Client: What is the target?

Consultant: An RNase H type-1 domain-containing protein, possibly just one domain of it. The site is a run of strands with neighbouring helices and loops. Every structure and binding outcome here is computed, and none is measured.

Client: The target sequence is: MIKVYIDASTKGNPGPSGGGILIIHENKQEQLTVPLSDGSNHQAEFEVFLKTLEILKEKGWVNETILCYSDSKVLVSTIDKNHTNNESFSSLLYEIQQLLAQFHLLILQWIPESKNKGADNLARQALQKQLNP

The starting antibody Fv is: VH: EVQLVESGGGLIQPGGSLRLSCAASGFTIRYQHISWVRQAPGKGLEWVSVILANGSTYYADSVKGRFTISRDNSKNTLYLQMSSLRAEDTAVYYCARLASRGSGYWGQGTMVTVSS VL: DIQMTQSPFTLSASVGDRVTITCRASQSISDFLNWYQQKPGKAPKLLIYAAAYLASGVPSRFSGSESGTDFTLTISSLQPEDFATYYCQQFLSIPWTFGQGTKVEIK

This is the structural model for those sequences.
């Protein structure tokens, strides 16, 4: 079983972005910061989820039951509907769905921002790295 | 708004067959894990079957070989084909997203009665 | 398979009481647990997802907690509309399983 918390942080809207990924596997915690493309707040949330799926696949965990938490209603709703009118999301959505098809049982769930502080802190650290390379 | 609407229940004799439908709106069933859950009169909830987003299907031991879960993504509709029905299959049948994002959704159910 | 053992089966309480319902998993399931409320003749309604998070529209008097394999649903001050049957359900491993249910009745 695997739990994952994800968040993104953007300076401006649009602007530089960083992603935070907190993975809990077998009672071990892994804290990741990832660089994201410049973009909107919402685009950053899609990109951090895509990178999360890539990382989970690279770790060999596609056959695990995975609970992934996001505080982005736009991300969670768009994945649920498999549709967006926003061109900046449509390419990311396609890539996300291609990766999701490789997972046995991955559940993306919304949580309040106040319950996602660990991933938020990591996202802010990632953004700071982008701003001060 | 998410909705799940079951239909196709009714009275059937033992050994008979019946197909239940669950029409979904407000989300795309292809990208969700969707279950059938049943409740016999006066009893608790029993998970029956799931179709996962990747298309894999699973069944409770009590219905394996007799029930088939499927979906028609073009109609956004889930099905349960039931065959070799027994009296103990008598229940209200719900479709539900049991492992879902923040908002669990159940249909109102459809009653299946298996009786001579 | 993962067994979910609920207790009590029946609980009598008065409006205003603090009510606690317990569900025990036969093995570790982490956050992979939901709580449902069901009134007679109605479909179950999600109350708590992932052990501790309130579902949309659920009053703050409901809370969920976890200690090891023991999961607790708490109603801090019981209201007339809370008389119902409550179920836990694990979603870590297929087959997904429910607890037997706890009926909360007016004392």
């Amino acid at each position: 079983m695997i739990k994952v918390y994800i968040d993104a942080s953007t300076k401006g809207n649009p602007g530089p972005s960083g992603g935070g990924i907190l993975i809990i596997h077998e009672n071990k915690q892994e804290q990741l910061t990832v660089p994201l493309s410049d973009g909107s707040n919402h685009q950053a949330e899609f990109e951090v989820f895509l990178k999360t799926l890539e990382i989970l696949k690279e770790k060999g965990w596609v056959n695990e039951t995975i609970l992934c938490y996001s505080d982005s209603k736009v991300l969670v709703s768009t994945i649920d509907k498999n549709h967006t009118n926003n061109e900046s999301f449509s390419s990311l959505l396609y890539e996300i769905q291609q990766l999701l098809a490789q997972f046995h049982l991955l559940i993306l769930q919304w949580i309040p921002e106040s319950k996602n502080k660990g991933a938020d802190n990591l996202a802010r650290q990632a953004l700071q790295k982008q701003l001060n390379p | 708004e998410v909705q799940l609407v079951e239909s196709g229940g009714g009275l059937i004799q033992p050994g008979g067959s019946l197909r239940l439908s669950c029409a979904a709106s407000g989300f795309t069933i292809r990208y969700q894990h969707i279950s059938w859950v049943r409740q016999a009169p006066g009893k608790g909830l029993e998970w029956v079957s799931v179709i996962l987003a990747n298309g894999s299907t699973y069944y409770a031991d009590s219905v394996k070989g007799r029930f088939t879960i499927s979906r028609d993504n073009s109609k956004n509709t889930l099905y349960l084909q039931m065959s070799s029905l027994r009296a103990e299959d008598t229940a209200v049948y719900y479709c539900a997203r049991l492992a879902s994002r923040g908002s669990g959704y159940w249909g109102q159910g459809t009653m299946v009665t298996v009786s001579s | 398979d993962i067994q979910m053992t609920q207790s009590p089966f029946t609980l009598s309480a008065s409006v205003g009481d603090r009510v606690t319902i317990t569900c025990r998993a036969s093995q570790s399931i982490s956050d992979f647990l939901n709580w449902y409320q069901q009134k007679p003749g109605k479909a179950p309604k999600l109350l708590i997802y992932a052990a501790a998070y309130l579902a949309s529209g659920v009053p703050s008097r409901f809370s969920g907690s976890e200690s090891g394999t023991d999961f607790t649903l708490t109603i801090s001050s019981l209201q007339p509309e809370d008389f119902a049957t409550y179920y836990c359900q694990q979603f870590l491993s297929i087959p997904w399983t429910f607890g037997q249910g706890t009926k909360v009745e007016i004392k």

Numbering is sequential along each chain. Binder residues are marked heavy or light, and all others are the target's. Does light D31E leave binding unchanged?

Consultant: No, predicted binding goes up. This CDR-L1 residue keeps its salt bridge with K3 and hydrogen bond to Y69, and now also packs against Y69. The extra methylene probably gives the acid a more comfortable reach. This becomes the best design so far, the basis for each variant until another beats it.

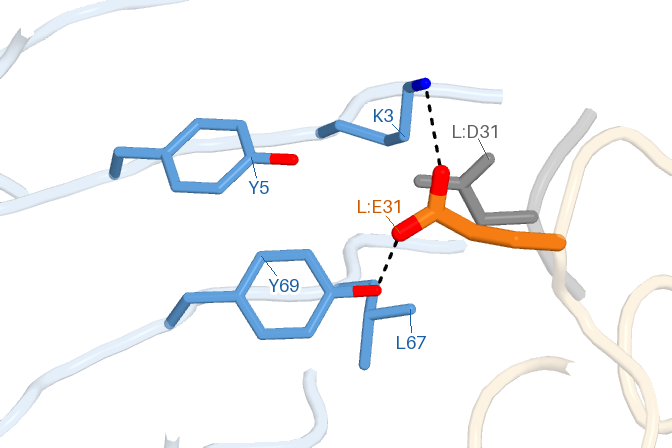
Light D31E near target K3 and Y69, with the old side chain gray, the new one orange and target residues blue. Each close-up shows one of several predicted models, with close polar atoms joined by dashes; some don't hold up in repeat predictions, and the text doesn't count them.

Client: Does light E31Y tend to improve or spoil binding?

Consultant: It is predicted to spoil it badly. No reliable pose emerges. Tyrosine cannot replace glutamate's salt bridge with K3, and its ring may be too bulky beside Y69.

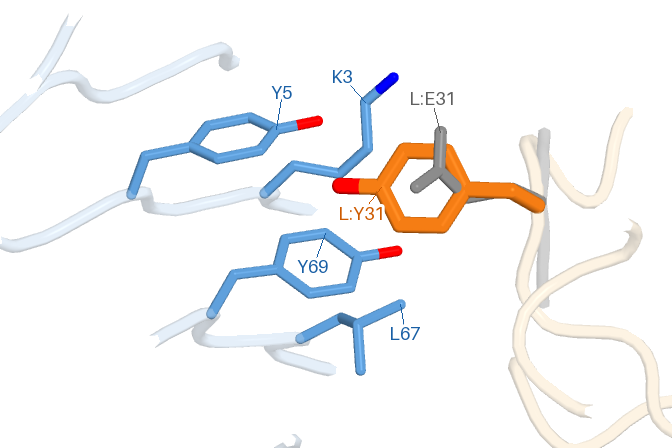
Light E31Y laid onto the earlier design's pose, near target K3 and Y69.

Client: What is the expected effect of light F32Y with light F91L?

Consultant: Much weaker expected binding, again without a dependable pose. Light F32 lies against M1, K3, T65 and L67, and light F91 in CDR-L3 against I107. Adding a hydroxyl to one ring and removing the other may disturb this largely nonpolar patch, but their effects cannot be separated.

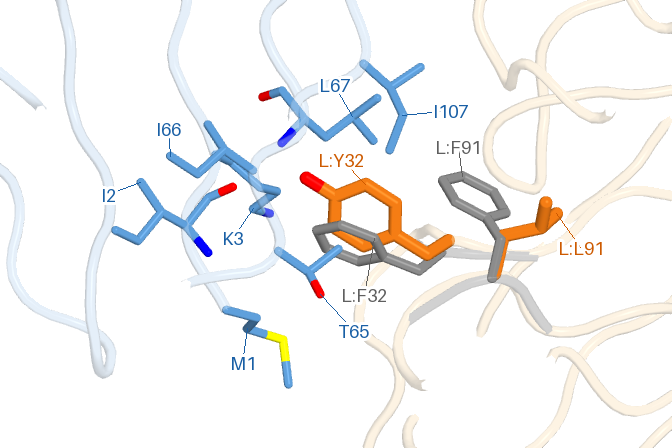
Light F32Y and F91L laid onto the earlier design's pose, near target M1, T65, L67 and I107.

Client: Does light L92Y leave binding unchanged?

Consultant: No, predicted binding falls sharply. The CDR-L3 leucine touches M1 and T65, and its backbone hydrogen-bonds to T65. Tyrosine keeps only M1, and light S30, E31 and A50 lose packing too. The ring seems to unsettle the light chain, despite a new bond from heavy Y31 to Q98.

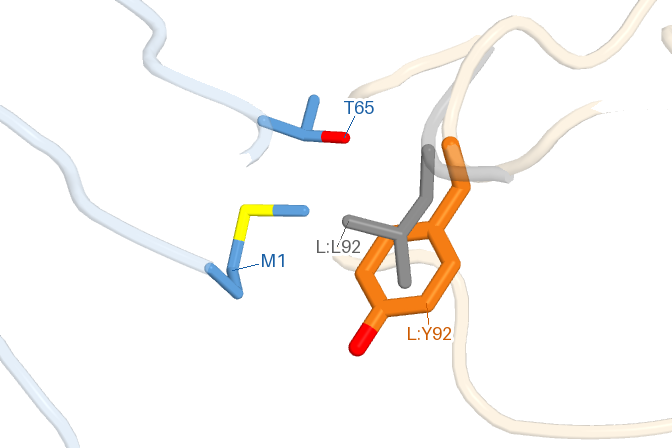
Light L92Y near target M1 and T65.

Client: Does heavy S100H help or hurt?

Consultant: It hurts, according to the prediction. At this CDR-H3 position, serine and histidine both only graze D80, I107 and Q109, so the contacts don't explain the drop.

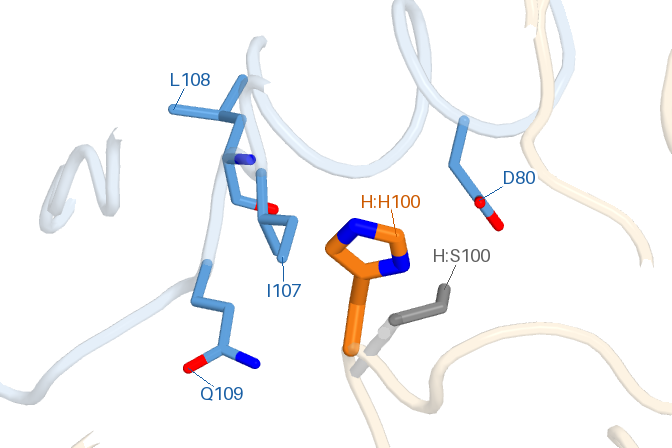
Heavy S100H near target D80, I107 and Q109.

Client: What should I expect from heavy N54W?

Consultant: A large predicted loss of binding. The CDR-H2 asparagine hydrogen-bonds to the backbone of F103. Tryptophan instead rests on Q97, L100 and A101 and bonds to the L100 backbone, while light E31 loses its packing on Y69. Accommodating the large ring may shift the antibody unfavorably.

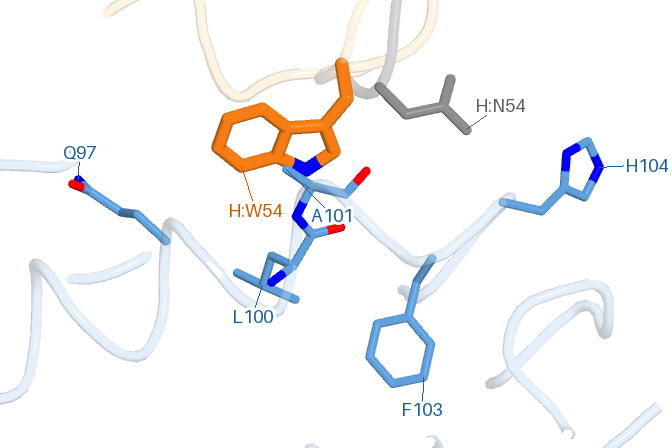
Heavy N54W near target Q97, L100, A101 and F103.

Client: Is binding the same with heavy L52R and heavy Y105M?

Consultant: No, modelled binding drops steeply. In CDR-H2, arginine retains leucine's packing on H104 and adds hydrogen bonds to it. In CDR-H3, methionine loses tyrosine's bond to D80. Heavy A99 and R101 gain contacts, but heavy Y58 comes off H104. The lost contacts may outweigh the new ones, though neither change is tested alone.

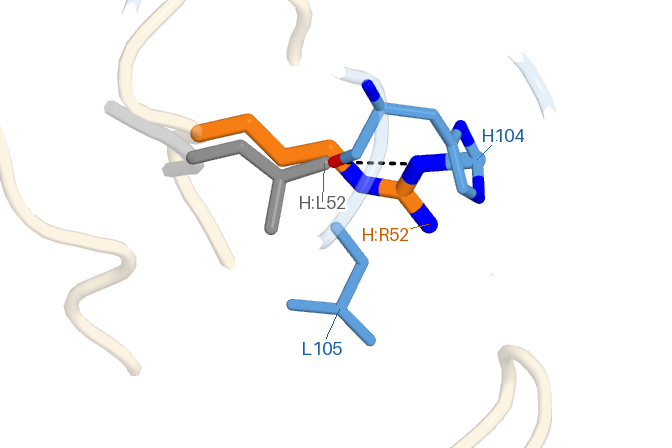
Heavy L52R near target H104 and L105.

Client: Do heavy Y31N and heavy Q32Y together improve or spoil binding?

Consultant: They spoil predicted binding severely, leaving no trustworthy pose. In CDR-H1, heavy Y31 covers N82 and Q97, while heavy Q32 bonds to the D80 backbone. Moving the ring along by one position plausibly sacrifices both interactions.

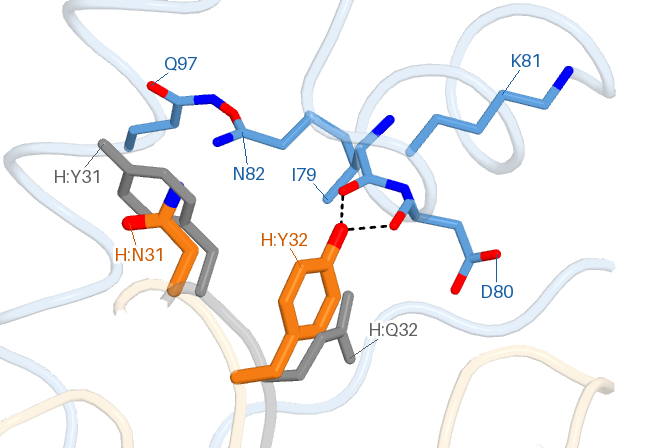
Heavy Y31N and Q32Y near target D80, N82 and Q97.

Client: What is the expected effect of heavy A99P with light S30R?

Consultant: Binding is expected to diminish greatly. Proline in CDR-H3 extends alanine's I107 contact to L105, arginine in CDR-L1 touches M1 as serine does, and other residues gain contacts. None of that explains the loss. A positive charge near K3 could be unwelcome, but that is conjecture.

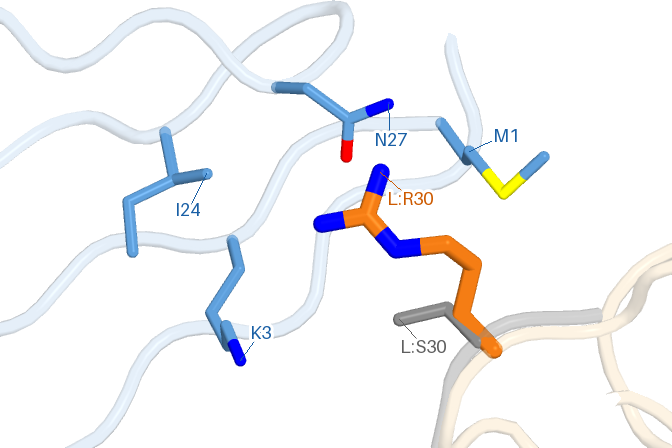
Light S30R near target M1 and K3.

Client: Does light L92I leave binding unchanged?

Consultant: No, computed binding goes down a long way. Isoleucine preserves the M1 contact and the backbone bond to T65, but no longer packs against T65, and light S30 loses M1. Tyrosine gives up those packing contacts too, suggesting that leucine's particular shape matters.

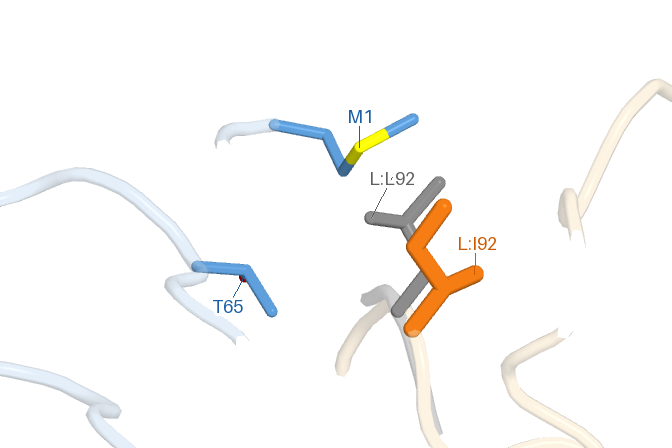
Light L92I near target M1 and T65.

Client: Do heavy Q32H and heavy A99L help or hurt?

Consultant: The pair hurts predicted binding. Histidine keeps glutamine's bond to the D80 backbone and adds packing there, while leucine meets I107 as alanine does. Light E31 loses its packing on Y69, but the contacts offer no clear cause.

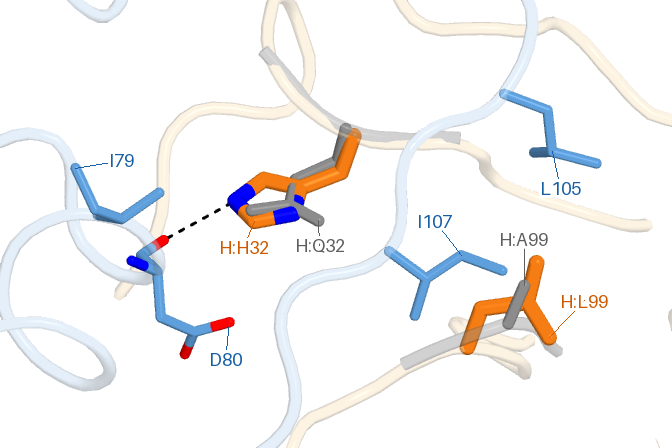
Heavy Q32H and A99L near target D80 and I107.

Client: What should I expect from light A50P?

Consultant: Far weaker predicted binding. The CDR-L2 alanine sits against Y69, whereas proline touches L67 instead, and light E31 also stops packing on Y69. Proline's rigid ring probably distorts the fit around that tyrosine.

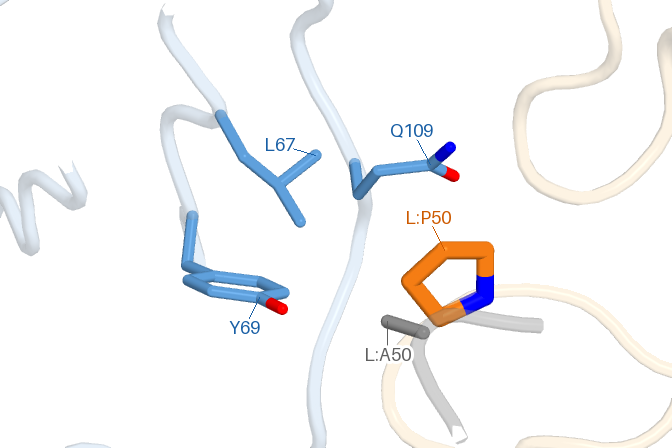
Light A50P near target L67 and Y69.

Client: Is binding the same with light F91N?

Consultant: No, it falls heavily in the prediction, and no convincing pose is found. Phenylalanine covers I107, a hydrophobic strand residue, and a small polar amide is likely a poor substitute.

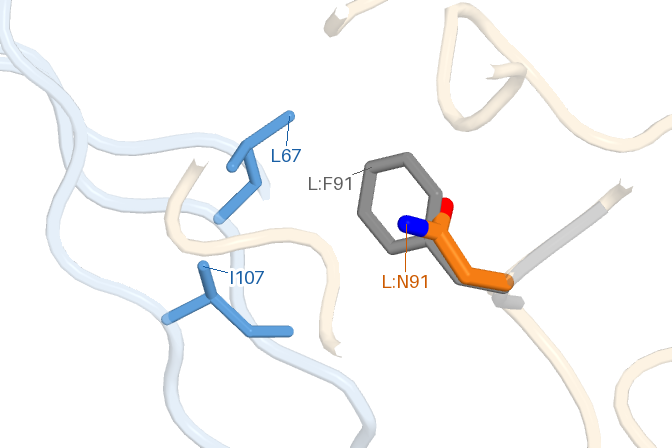
Light F91N laid onto the earlier design's pose, near target L67 and I107.

Client: Does light Y49F improve or spoil binding?

Consultant: It is predicted to spoil it considerably. This framework ring still lies on Q109, but without the hydroxyl it cannot bond to the W110 backbone. Light A50 also loses Y69, and light Y53 loses P112, so that bond may position the neighbouring loop.

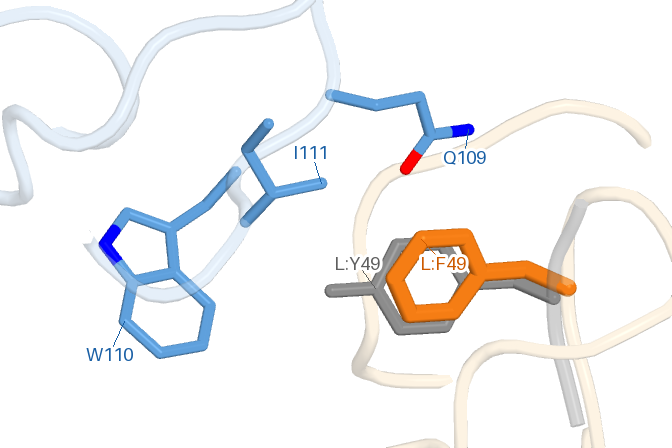
Light Y49F near target Q109 and W110.

Client: What is the expected effect of light F32L with light A50S?

Consultant: Expected binding diminishes. Leucine keeps M1 and L67 but loses phenylalanine's reach to K3 and T65, and light S30 leaves M1. Serine stays on Y69 and adds a hydrogen bond to Q109. Reduced coverage is a plausible cause, though the pairing prevents a firm assignment.

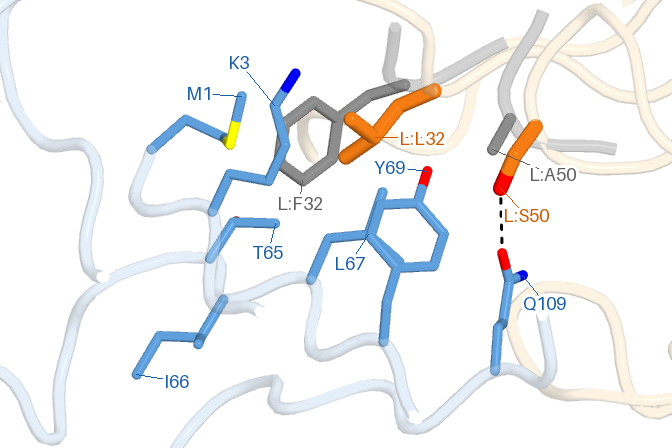
Light F32L and A50S near target M1, T65, L67, Y69 and Q109.

Client: Do heavy Y31P and light F91L leave binding unchanged?

Consultant: No, predicted binding declines greatly. Proline keeps N82 but loses Q97, and leucine has no stable hold on I107. Light E31, A50 and L92 lose contacts too, while heavy Q32 gains a bond to the I79 backbone. Both changes remove an aromatic ring, and either could be responsible.

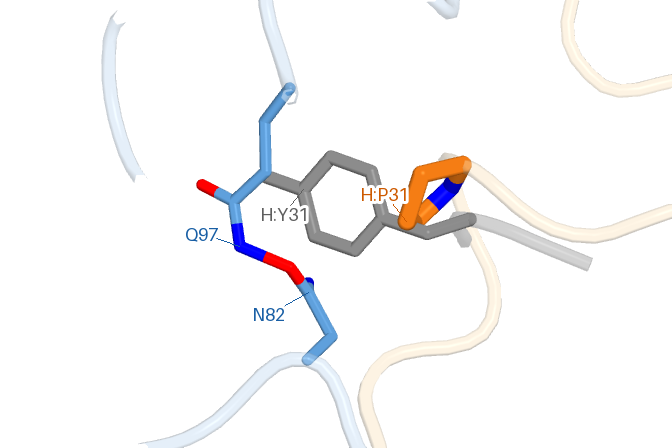
Heavy Y31P near target N82 and Q97.

Client: Do heavy A99P and heavy R101G help or hurt?

Consultant: Together they help predicted binding, and both are kept. Heavy 99 trades I107 packing for a backbone bond to Q109. Heavy 101 gives up arginine's contact with V76, and the glycine backbone bonds to Q109 and to the L108 backbone. Heavy L98 now meets I107, heavy S100 bonds to D80 and heavy G102 to Q109, though light E31 loses its Y69 packing. Rigid proline and flexible glycine may let CDR-H3 settle along the strand. Since heavy A99P also appears in a much poorer variant, the credit belongs to the pair.

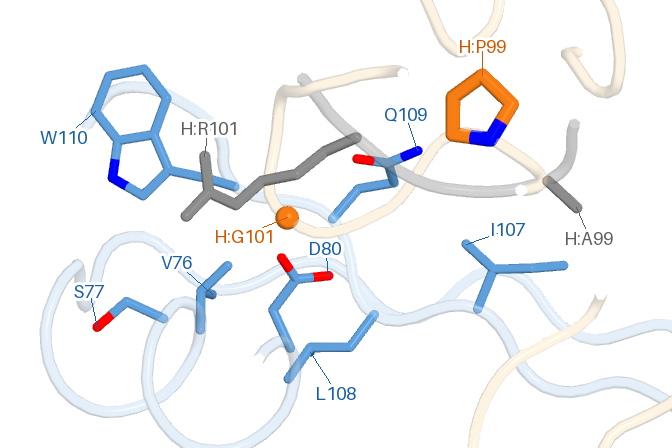
Heavy A99P and R101G near target V76, D80, I107, L108 and Q109.

Client: Which design is best overall?

Consultant: The one combining light D31E, heavy A99P and heavy R101G. It is predicted to bind far better than the start, with a confidently modelled interface.

Its sequence is: VH: EVQLVESGGGLIQPGGSLRLSCAASGFTIRYQHISWVRQAPGKGLEWVSVILANGSTYYADSVKGRFTISRDNSKNTLYLQMSSLRAEDTAVYYCARLPSGGSGYWGQGTMVTVSS VL: DIQMTQSPFTLSASVGDRVTITCRASQSISEFLNWYQQKPGKAPKLLIYAAAYLASGVPSRFSGSESGTDFTLTISSLQPEDFATYYCQQFLSIPWTFGQGTKVEIK

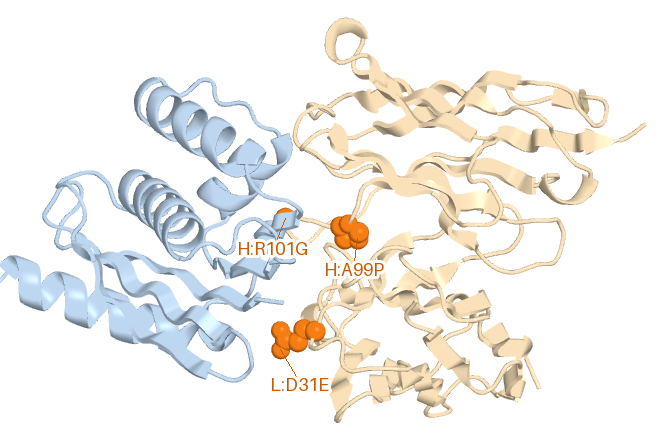
The final complex, with the target pale blue, the binder pale orange and side chains that differ from the start as orange spheres.

Client: What does this target want from a binder?

Consultant: On the light chain, the predictions favor glutamate at 31 for K3 and Y69, phenylalanines at 32 and 91 over L67 and I107, and leucine at 92 against M1 and T65. They also favor a tyrosine hydroxyl at 49 for the W110 backbone and a small residue at 50 beside Y69.

On the heavy chain, they favor proline at 99 with glycine at 101, the loop's backbone bonding to L108 and Q109. The best design also keeps heavy Y31 on N82 and Q97, heavy Q32, R97 and S100 as polar partners for D80, and heavy L52 and Y58 on H104.

They argue against large rings at light 31, light 92 or heavy 54, histidine at heavy 100, proline at light 50 and a small polar residue at light 91. Even conservative swaps at light 49 and 92 are costly in the models, and extra contacts alone do not ensure better predicted binding.